Interviewer: The surface this nanobody covers is a stretch of helices and neighbouring loops on an HNH endonuclease 5 domain-containing protein from Leptospira.

The target sequence is: MKEENDYKPKAHEIYELFNKQDYRCFVTGNKFTKKNVDIGHIIPMSKGGKHEFENLCLFDKAFTGLKRYYTVDEIKEILKEVFTHEQK

The starting nanobody is: EVQLQASGGGFVQPGGSLRLSCAASGADFDFLGMGWFRQAPGKEREFVSAILVYSPDEHYYADSVKGRFTISRDNSKNTVYLQMNSLRAEDTATYYCAWLGPRGRGRLYKYWGQGTQVTVSS

Structure prediction before any mutation:
Amino acid sequence: MKEENDYKPKAHEIYELFNKQDYRCFVTGNKFTKKNVDIGHIIPMSKGGKHEFENLCLFDKAFTGLKRYYTVDEIKEILKEVFTHEQK
Amino acid sequence: EVQLQASGGGFVQPGGSLRLSCAASGADFDFLGMGWFRQAPGKEREFVSAILVYSPDEHYYADSVKGRFTISRDNSKNTVYLQMNSLRAEDTATYYCAWLGPRGRGRLYKYWGQGTQVTVSS
């Protein structure tokens, strides 16, 4: 069974992702203003996402650990909970 | 180290208005969220309002302040404001601003500023 593929986005595909996202982070929607861009999956592979161009996105490296396992909607909820939670 | 300074508190009669400011300095990492909490004597600190990084227009409010308080920000100065209208005695508290940002890889940390006192009394 071939579950792993050798697909690697080419330079023109990376430029296409930037253009599709209007040079904005996929998680935050803010324009990229730093060289802190990472690439990952819109739907994580752990949640059934495929490793293919249509499932790629660019985002701020601050989210690398989270975006590996969570969708944007899940990350939004995590940030809301972290911000509003009061720890003693 | 991020330093947060809240200001704009004061004494006001019920029905009055105040505008709080919170300026962040010393931040070397991305802004993920900023907002306000408050604590009245003898009570736990409670959430008031927040702007999170998802959208410029995605603002959150505690139910007790919806329709009366408005949060806004000045992106160029890393500053948030809380416009507090129709103030009530129950809004009396020390107001703290908070900053959510990354701390190392994969960790999020909430930084706190010094409080500013808001007192609503006739």

How should I read the results?

Designer: All structures and binding effects are computed, not measured. Numbering runs sequentially along each chain, not by an antibody scheme. Substitutions are in the binder, and each candidate is compared with the parent sequence, the best so far.

Interviewer: The start has no reliable pose, so no contacts to go on. Is Tyr54→Thr/Leu108→Phe, in CDR2 and CDR3, a weaker or stronger partner?

Designer: Stronger, the model suggests, and it becomes the parent sequence. Thr54 rests against target Lys76, and Phe108 against target Ala62, Phe63, Leu66 and Leu79. An aromatic ring plausibly suits that hydrophobic patch, though neither substitution can take sole credit.

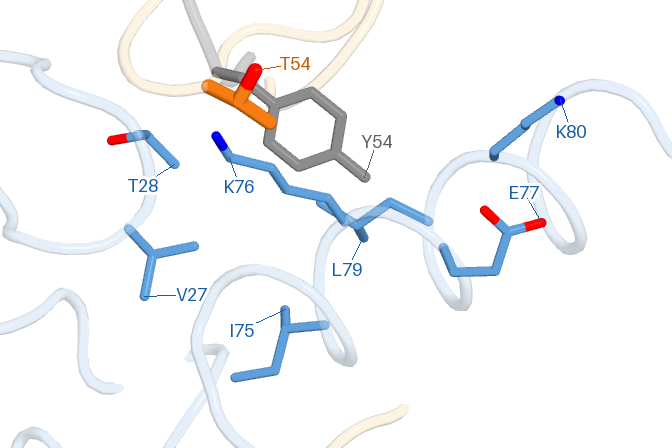
Tyr54→Thr near target Thr28 and Lys76, with the old side chain gray, the new one orange and target residues blue. These views use one predicted model apiece and draw its polar contacts as dashes; some don't hold up in repeat predictions, and the text doesn't count them.

Interviewer: Pro56 in CDR2 grazes target Lys76, and Phe108 covers that patch. Predict the outcome of Pro56→Val/Phe108→Trp on complex formation.

Designer: It is predicted to be disfavoured, with no dependable pose. Tryptophan may be too large, or the loop may need proline's rigidity.

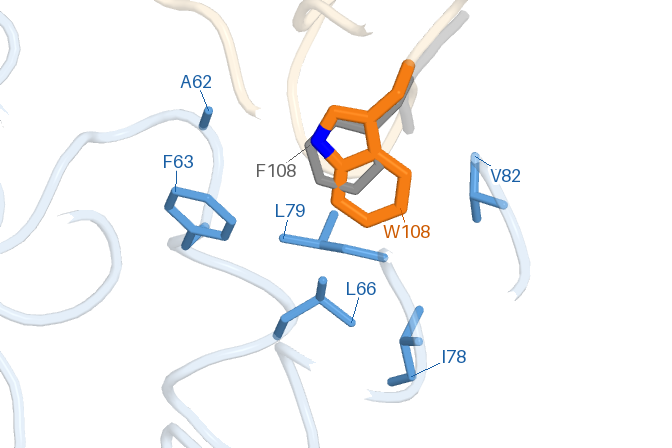
Phe108→Trp with target Ala62, Phe63, Leu66 and Leu79.

Interviewer: Leu32 in CDR1 touches target Phe63, and Leu100 in CDR3 touches target Leu79, Val82 and Phe83. Would Leu32→Ile/Leu100→Ile make binding worse or better?

Designer: Worse, by prediction, and the pose is again uncertain. Isoleucine is similarly hydrophobic but branches nearer the backbone, which may spoil the fit at either site.

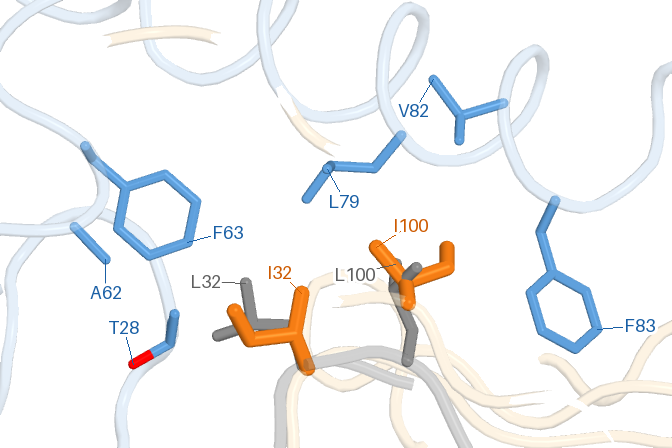
Leu32→Ile/Leu100→Ile with target Phe63, Leu79, Val82 and Phe83.

Interviewer: Thr54 leans on target Lys76. Before I order Thr54→Ala, does it hurt binding?

Designer: No, it is predicted to help, and it carries forward. Ala54 keeps that contact and adds a backbone hydrogen bond to the lysine, while binder Asp28 gains one to target Lys34. A smaller side chain may let the loop settle closer.

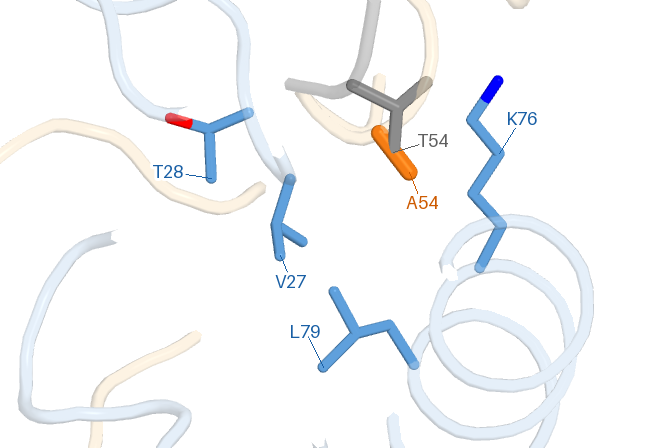
Thr54→Ala with target Thr28, Lys76 and Leu79.

Interviewer: Ala50 in CDR2 sits against target Phe83. Is Ala50→Ser a weaker or stronger partner?

Designer: Weaker, it appears from the model. Serine still touches Phe83, but a hydroxyl probably suits that ring less well than a plain methyl.

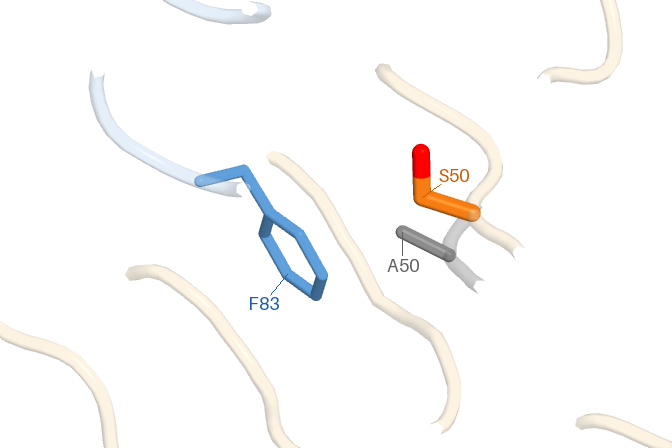
Ala50→Ser beside target Phe83.

Interviewer: Leu100 now contacts target Leu79 and Phe83. What does Leu100→Phe do to complex formation?

Designer: The prediction disfavours it. The ring also reaches target Val82, but binder Phe47 loses target Phe83, and binder Lys110 loses its hydrogen bond to the Val82 backbone. The added bulk may displace its neighbours.

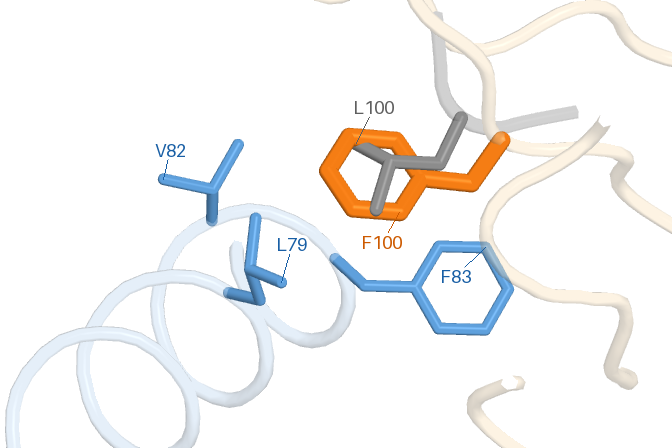
Leu100→Phe with target Leu79, Val82 and Phe83.

Interviewer: Met34 in CDR1 and Trp99 in CDR3 only brush target Phe83. Would Met34→Phe/Trp99→Tyr be worse or better?

Designer: Far worse, computationally, with no credible pose. Such light contacts don't explain it; these residues may support the nanobody's own fold.

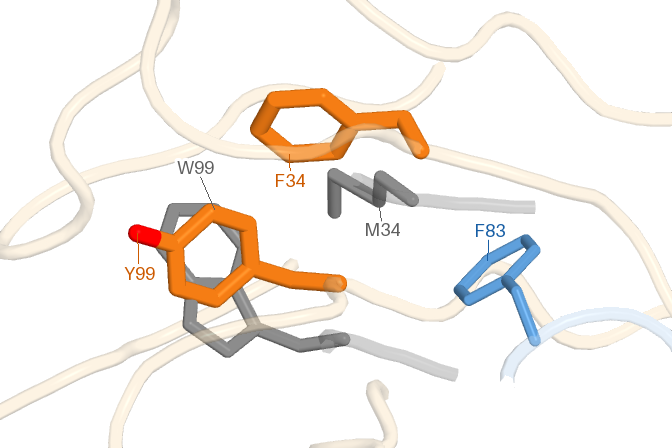
Met34→Phe/Trp99→Tyr with target Phe83.

Interviewer: Gly33 in CDR1 skims target Phe83, Ala54 bonds to target Lys76, and Arg103 in CDR3 has no lasting contact. Does Gly33→Met/Ala54→Thr/Arg103→Glu hurt binding?

Designer: No, it is expected to help, and all three enter the parent sequence. Met33 lies against target Lys80 and Phe83, perhaps filling space that glycine leaves empty. Thr54 now meets target Thr28, while Glu103 stays unengaged. CDR2 gains backbone hydrogen bonds, from binder Val53 to target Asn30 and binder Ser55 to target Thr28. Threonine's merit may depend on this shifted pose, but the credit cannot be divided.

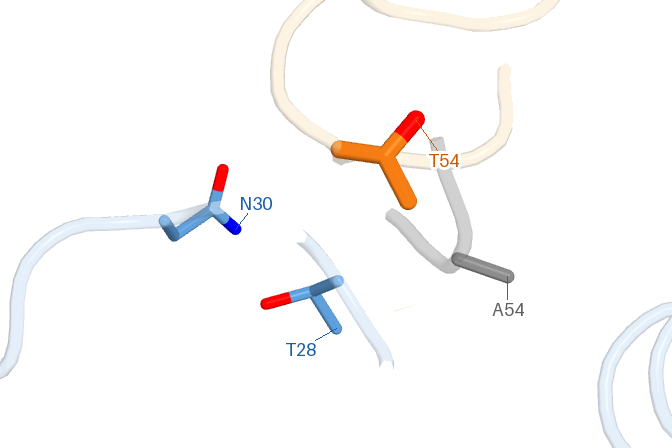
Ala54→Thr near target Thr28 and Asn30, with the earlier binder overlaid on this candidate's pose.

Interviewer: With Thr54 against target Thr28, is Thr54→Asp a weaker or stronger partner?

Designer: Much weaker, in the model. Aspartate forms a salt bridge with target Arg24, but those backbone bonds from Val53 and Ser55 disappear. They seem to be worth more than the charge pair.

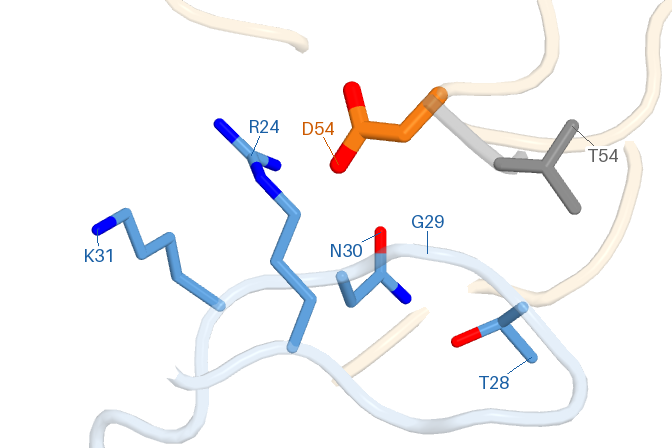
Thr54→Asp with target Arg24, Thr28, Gly29 and Asn30.

Interviewer: Glu58 in CDR2 packs and forms a salt bridge with target Lys76. In CDR3, Gly106 grazes target Ala62 and Tyr109 has no regular partner. What do you predict for Glu58→Asp/Gly106→Tyr/Tyr109→Ser?

Designer: Complex formation is predicted to be strongly disfavoured. Asp58 keeps the bridge without the packing, Tyr106 meets target Thr64 and Gly65, and Ser109 stays unengaged. The same CDR2 backbone bonds go, perhaps because the shorter acid or the new ring shifts the binder.

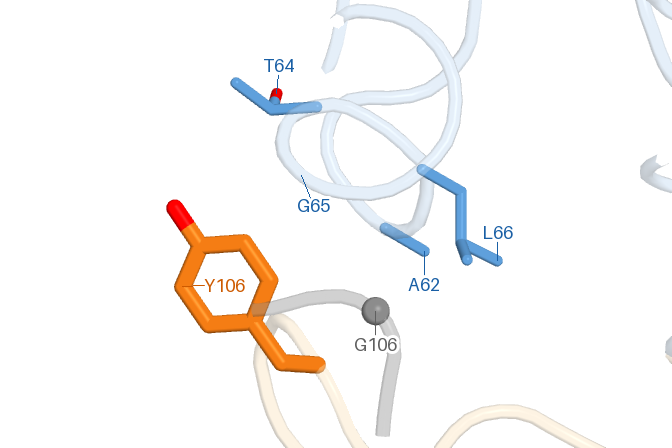
Gly106→Tyr with target Ala62, Thr64, Gly65 and Leu66.

Interviewer: Back to Thr54, resting on target Thr28. Would Thr54→Ile be worse or better?

Designer: Far worse, by prediction. Isoleucine touches target Val27, Thr28 and Lys76, yet those CDR2 bonds break again. The position seems to need something small.

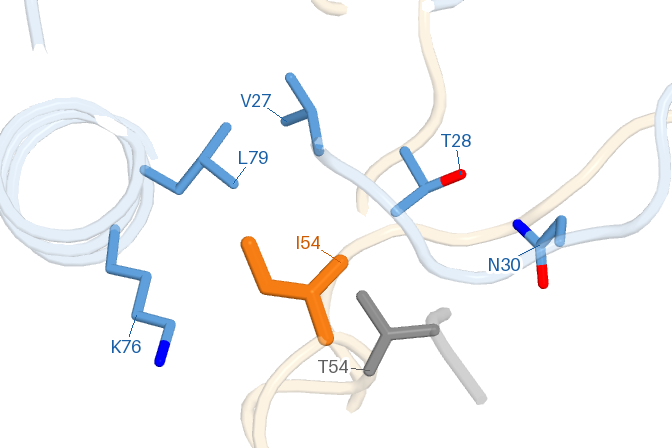
Thr54→Ile with target Val27, Thr28, Asn30 and Lys76.

Interviewer: Ser55 hydrogen-bonds to target Thr28 and Asn30 and touches target Gly29. Leu100 sits on target Val82 and Phe83. Does Ser55→Gly/Leu100→Phe hurt binding?

Designer: Yes, predicted binding suffers badly. Gly55 retains only the Thr28 bond, binder Val53 lets go of Asn30, and Phe100 adds target Leu79. Phe100 has already fared poorly alone, and losing serine's hydroxyl probably compounds that.

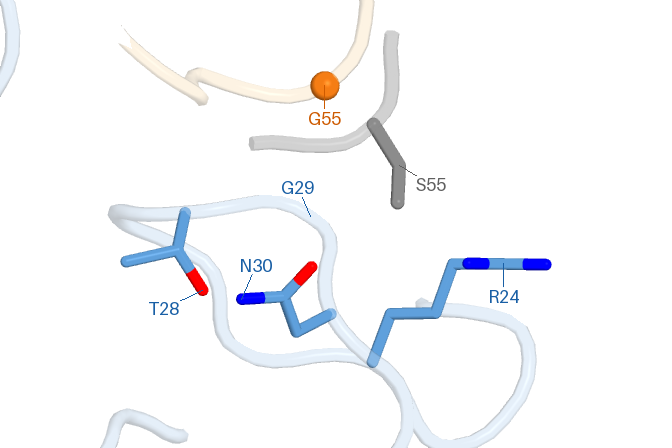
Ser55→Gly with target Thr28, Gly29 and Asn30.

Interviewer: Tyr109 makes no persistent target contact. Is Tyr109→Lys a weaker or stronger partner?

Designer: Stronger, the prediction says, so it joins the parent sequence. Lysine makes no persistent contact either, so the effect looks indirect. Binder Met33 gains target Leu79, and binder Asp30 no longer sits near the like charge of target Asp60, though binder Phe108 loses target Phe63.

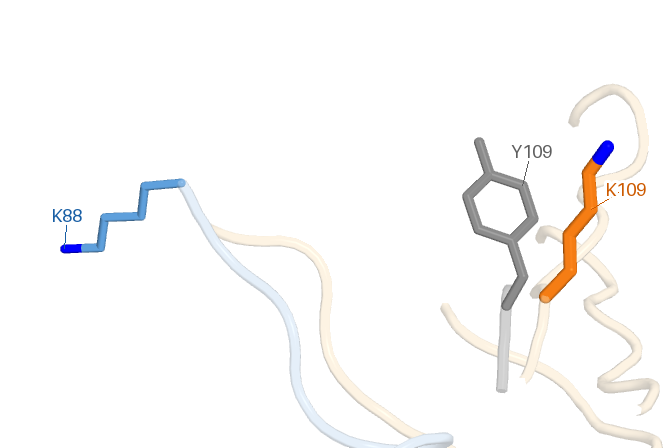
Tyr109→Lys with target Lys88.

Interviewer: Ser55 still holds the target's Thr28–Asn30 loop, and Leu100 its Val82 and Phe83. How does Ser55→Asn/Leu100→Tyr affect complex formation?

Designer: It is predicted to be heavily disfavoured, and no convincing pose remains. Both residues grow, so crowding at either site is plausible.

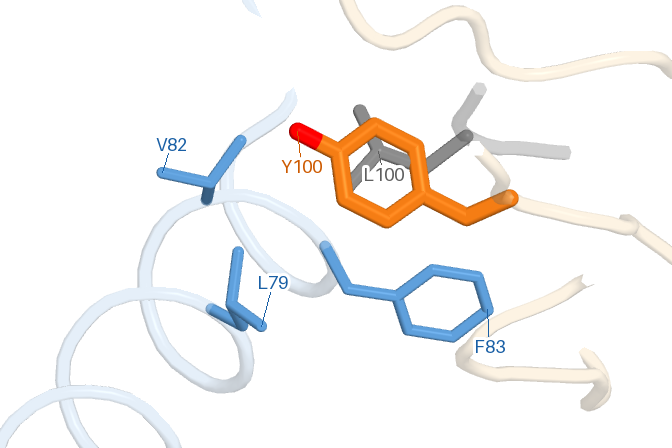
Leu100→Tyr with target Leu79, Val82 and Phe83.

Interviewer: Met33 spans target Leu79, Lys80 and Phe83. Would Met33→Leu be worse or better?

Designer: Neither, as modelled, so methionine stays. Leucine keeps Leu79 and Phe83, suggesting that hydrophobic cover there matters more than reaching Lys80.

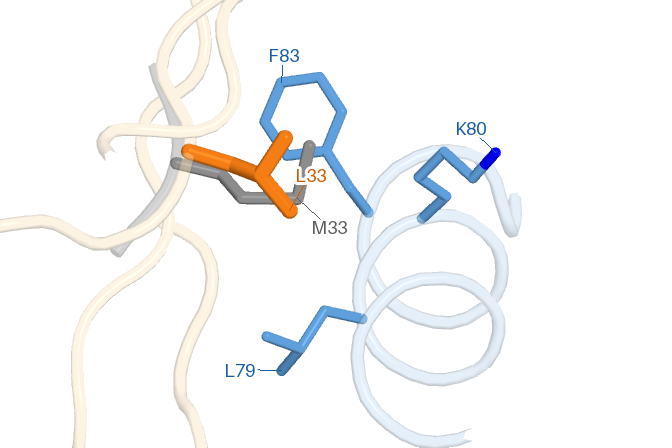
Met33→Leu with target Leu79, Lys80 and Phe83.

Interviewer: In CDR3, Ala98 touches target Phe83, Leu100 target Val82 and Phe83, and Phe108 target Leu66 and Leu79. Does Ala98→Leu/Leu100→Ser/Phe108→Trp hurt binding?

Designer: Yes, binding is expected to suffer. Leu98 adds target Glu86, but Ser100 hardly reaches Phe83 and Trp108 keeps only Leu79. Binder Lys110 also loses its hydrogen bonds to the backbone of target Phe83 and His85. Thinner hydrophobic packing may contribute.

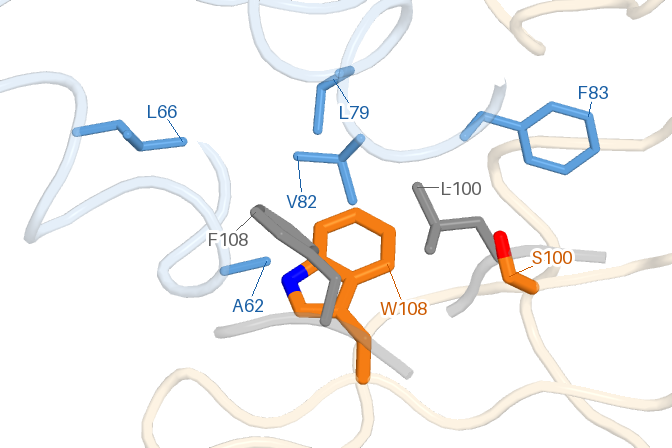
Leu100→Ser/Phe108→Trp with target Leu66, Leu79, Val82 and Phe83.

Interviewer: Leu32 meets target Phe63, Thr54 target Thr28, and Leu100 target Val82 and Phe83. Is Leu32→Ile/Thr54→Asp/Leu100→Thr weaker or stronger?

Designer: Much weaker, it appears computationally. Ile32 adds target Leu79, but Asp54 finds no stable partner and Thr100 only skims the helix. The CDR2 backbone bonds vanish, as with Asp54 alone, which may explain much of the drop.

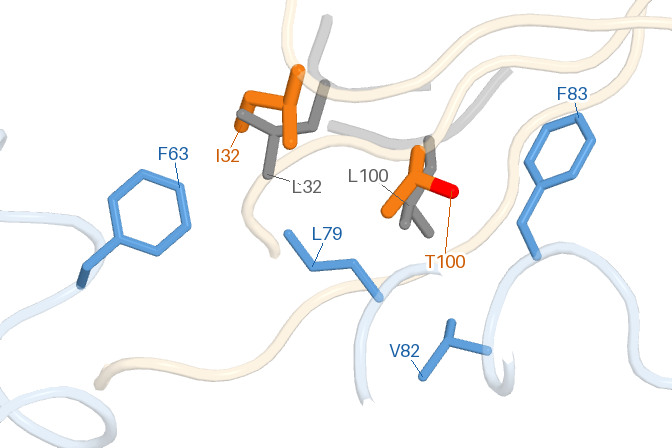
Leu32→Ile/Leu100→Thr with target Phe63, Leu79, Val82 and Phe83.

Interviewer: Val53 bonds through its backbone to target Asn30. In CDR3, Pro102 rests on target Ala62 and Arg105 brushes target Gly65. Predict the outcome of Val53→Ile/Pro102→Gly/Arg105→Tyr.

Designer: Complex formation is predicted to be about unchanged, so the parent sequence stands. Ile53 keeps the bond. Tyr105 touches target Thr64, and it and binder Gly106 form backbone bonds along target Lys61–Thr64. Those gains may be offset as Gly102 nearly loses Ala62 and binder Asp30 approaches target Asp60 again.

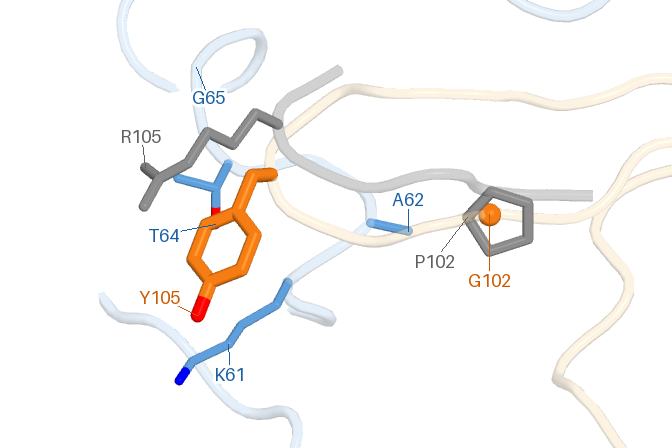
Pro102→Gly/Arg105→Tyr with target Lys61, Ala62, Thr64 and Gly65.

Interviewer: Thr54 touches target Thr28, and Phe108 target Leu66 and Leu79. Would Thr54→Ile/Phe108→Tyr be worse or better?

Designer: Far worse, in the prediction. Tyr108 hydrogen-bonds to the backbone of target Ala62 but leaves Leu79. Ile54 spreads onto target Lys76 and Leu79, and the CDR2 backbone bonds fail as they do with Ile54 alone, so tyrosine's share is unclear.

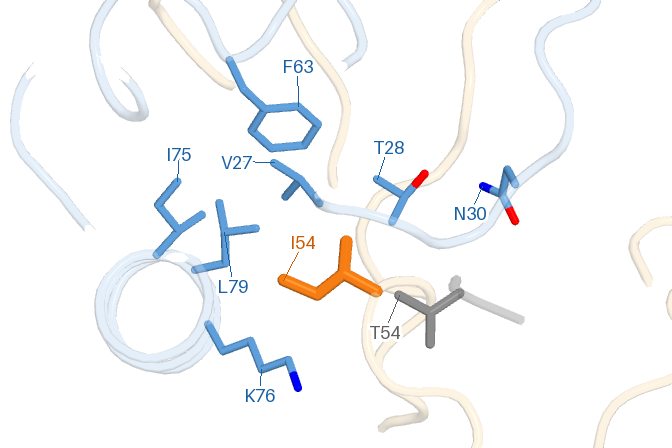
Thr54→Ile with target Thr28, Asn30, Lys76 and Leu79.

Interviewer: Which design comes out best overall?

Designer: The one carrying Gly33→Met/Tyr54→Thr/Arg103→Glu/Leu108→Phe/Tyr109→Lys. Its predicted binding is far better than the start's, and its modelled interface is confident.

Its sequence is: EVQLQASGGGFVQPGGSLRLSCAASGADFDFLMMGWFRQAPGKEREFVSAILVTSPDEHYYADSVKGRFTISRDNSKNTVYLQMNSLRAEDTATYYCAWLGPEGRGRFKKYWGQGTQVTVSS

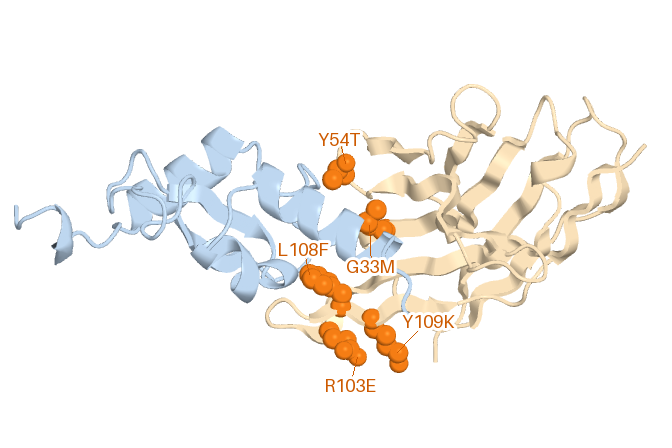
The whole final complex, with the target pale blue, the binder pale orange and side chains that differ from the start as orange spheres.

Interviewer: So what does this target want from a binder?

Designer: The predictions favour hydrophobic cover around target Phe83, supplied by methionine or leucine at binder position 33, Ala50, Ala98, Leu100 and the framework's Phe37 and Phe47. Binder Leu32 and Phe108 extend that cover over target Phe63, Leu66 and Leu79.

They also favour keeping CDR2 hydrogen-bonded to the target's Thr28–Asn30 loop, with serine at 55 and a small, uncharged residue at 54, threonine in the final pose. Around the edge, binder Glu58 and Asp30 pair with target Lys76 and Lys34 respectively, and binder Lys110 bonds to the target's backbone. Lysine is preferred to tyrosine at 109, apparently indirectly.

Avoid aspartate or isoleucine at 54, serine at 50 and phenylalanine at 100. Other replacements of Leu100, and tryptophan or tyrosine at 108, also fare poorly, though only alongside other substitutions. Above all, no new contact in these predictions makes up for losing CDR2's backbone hydrogen bonds.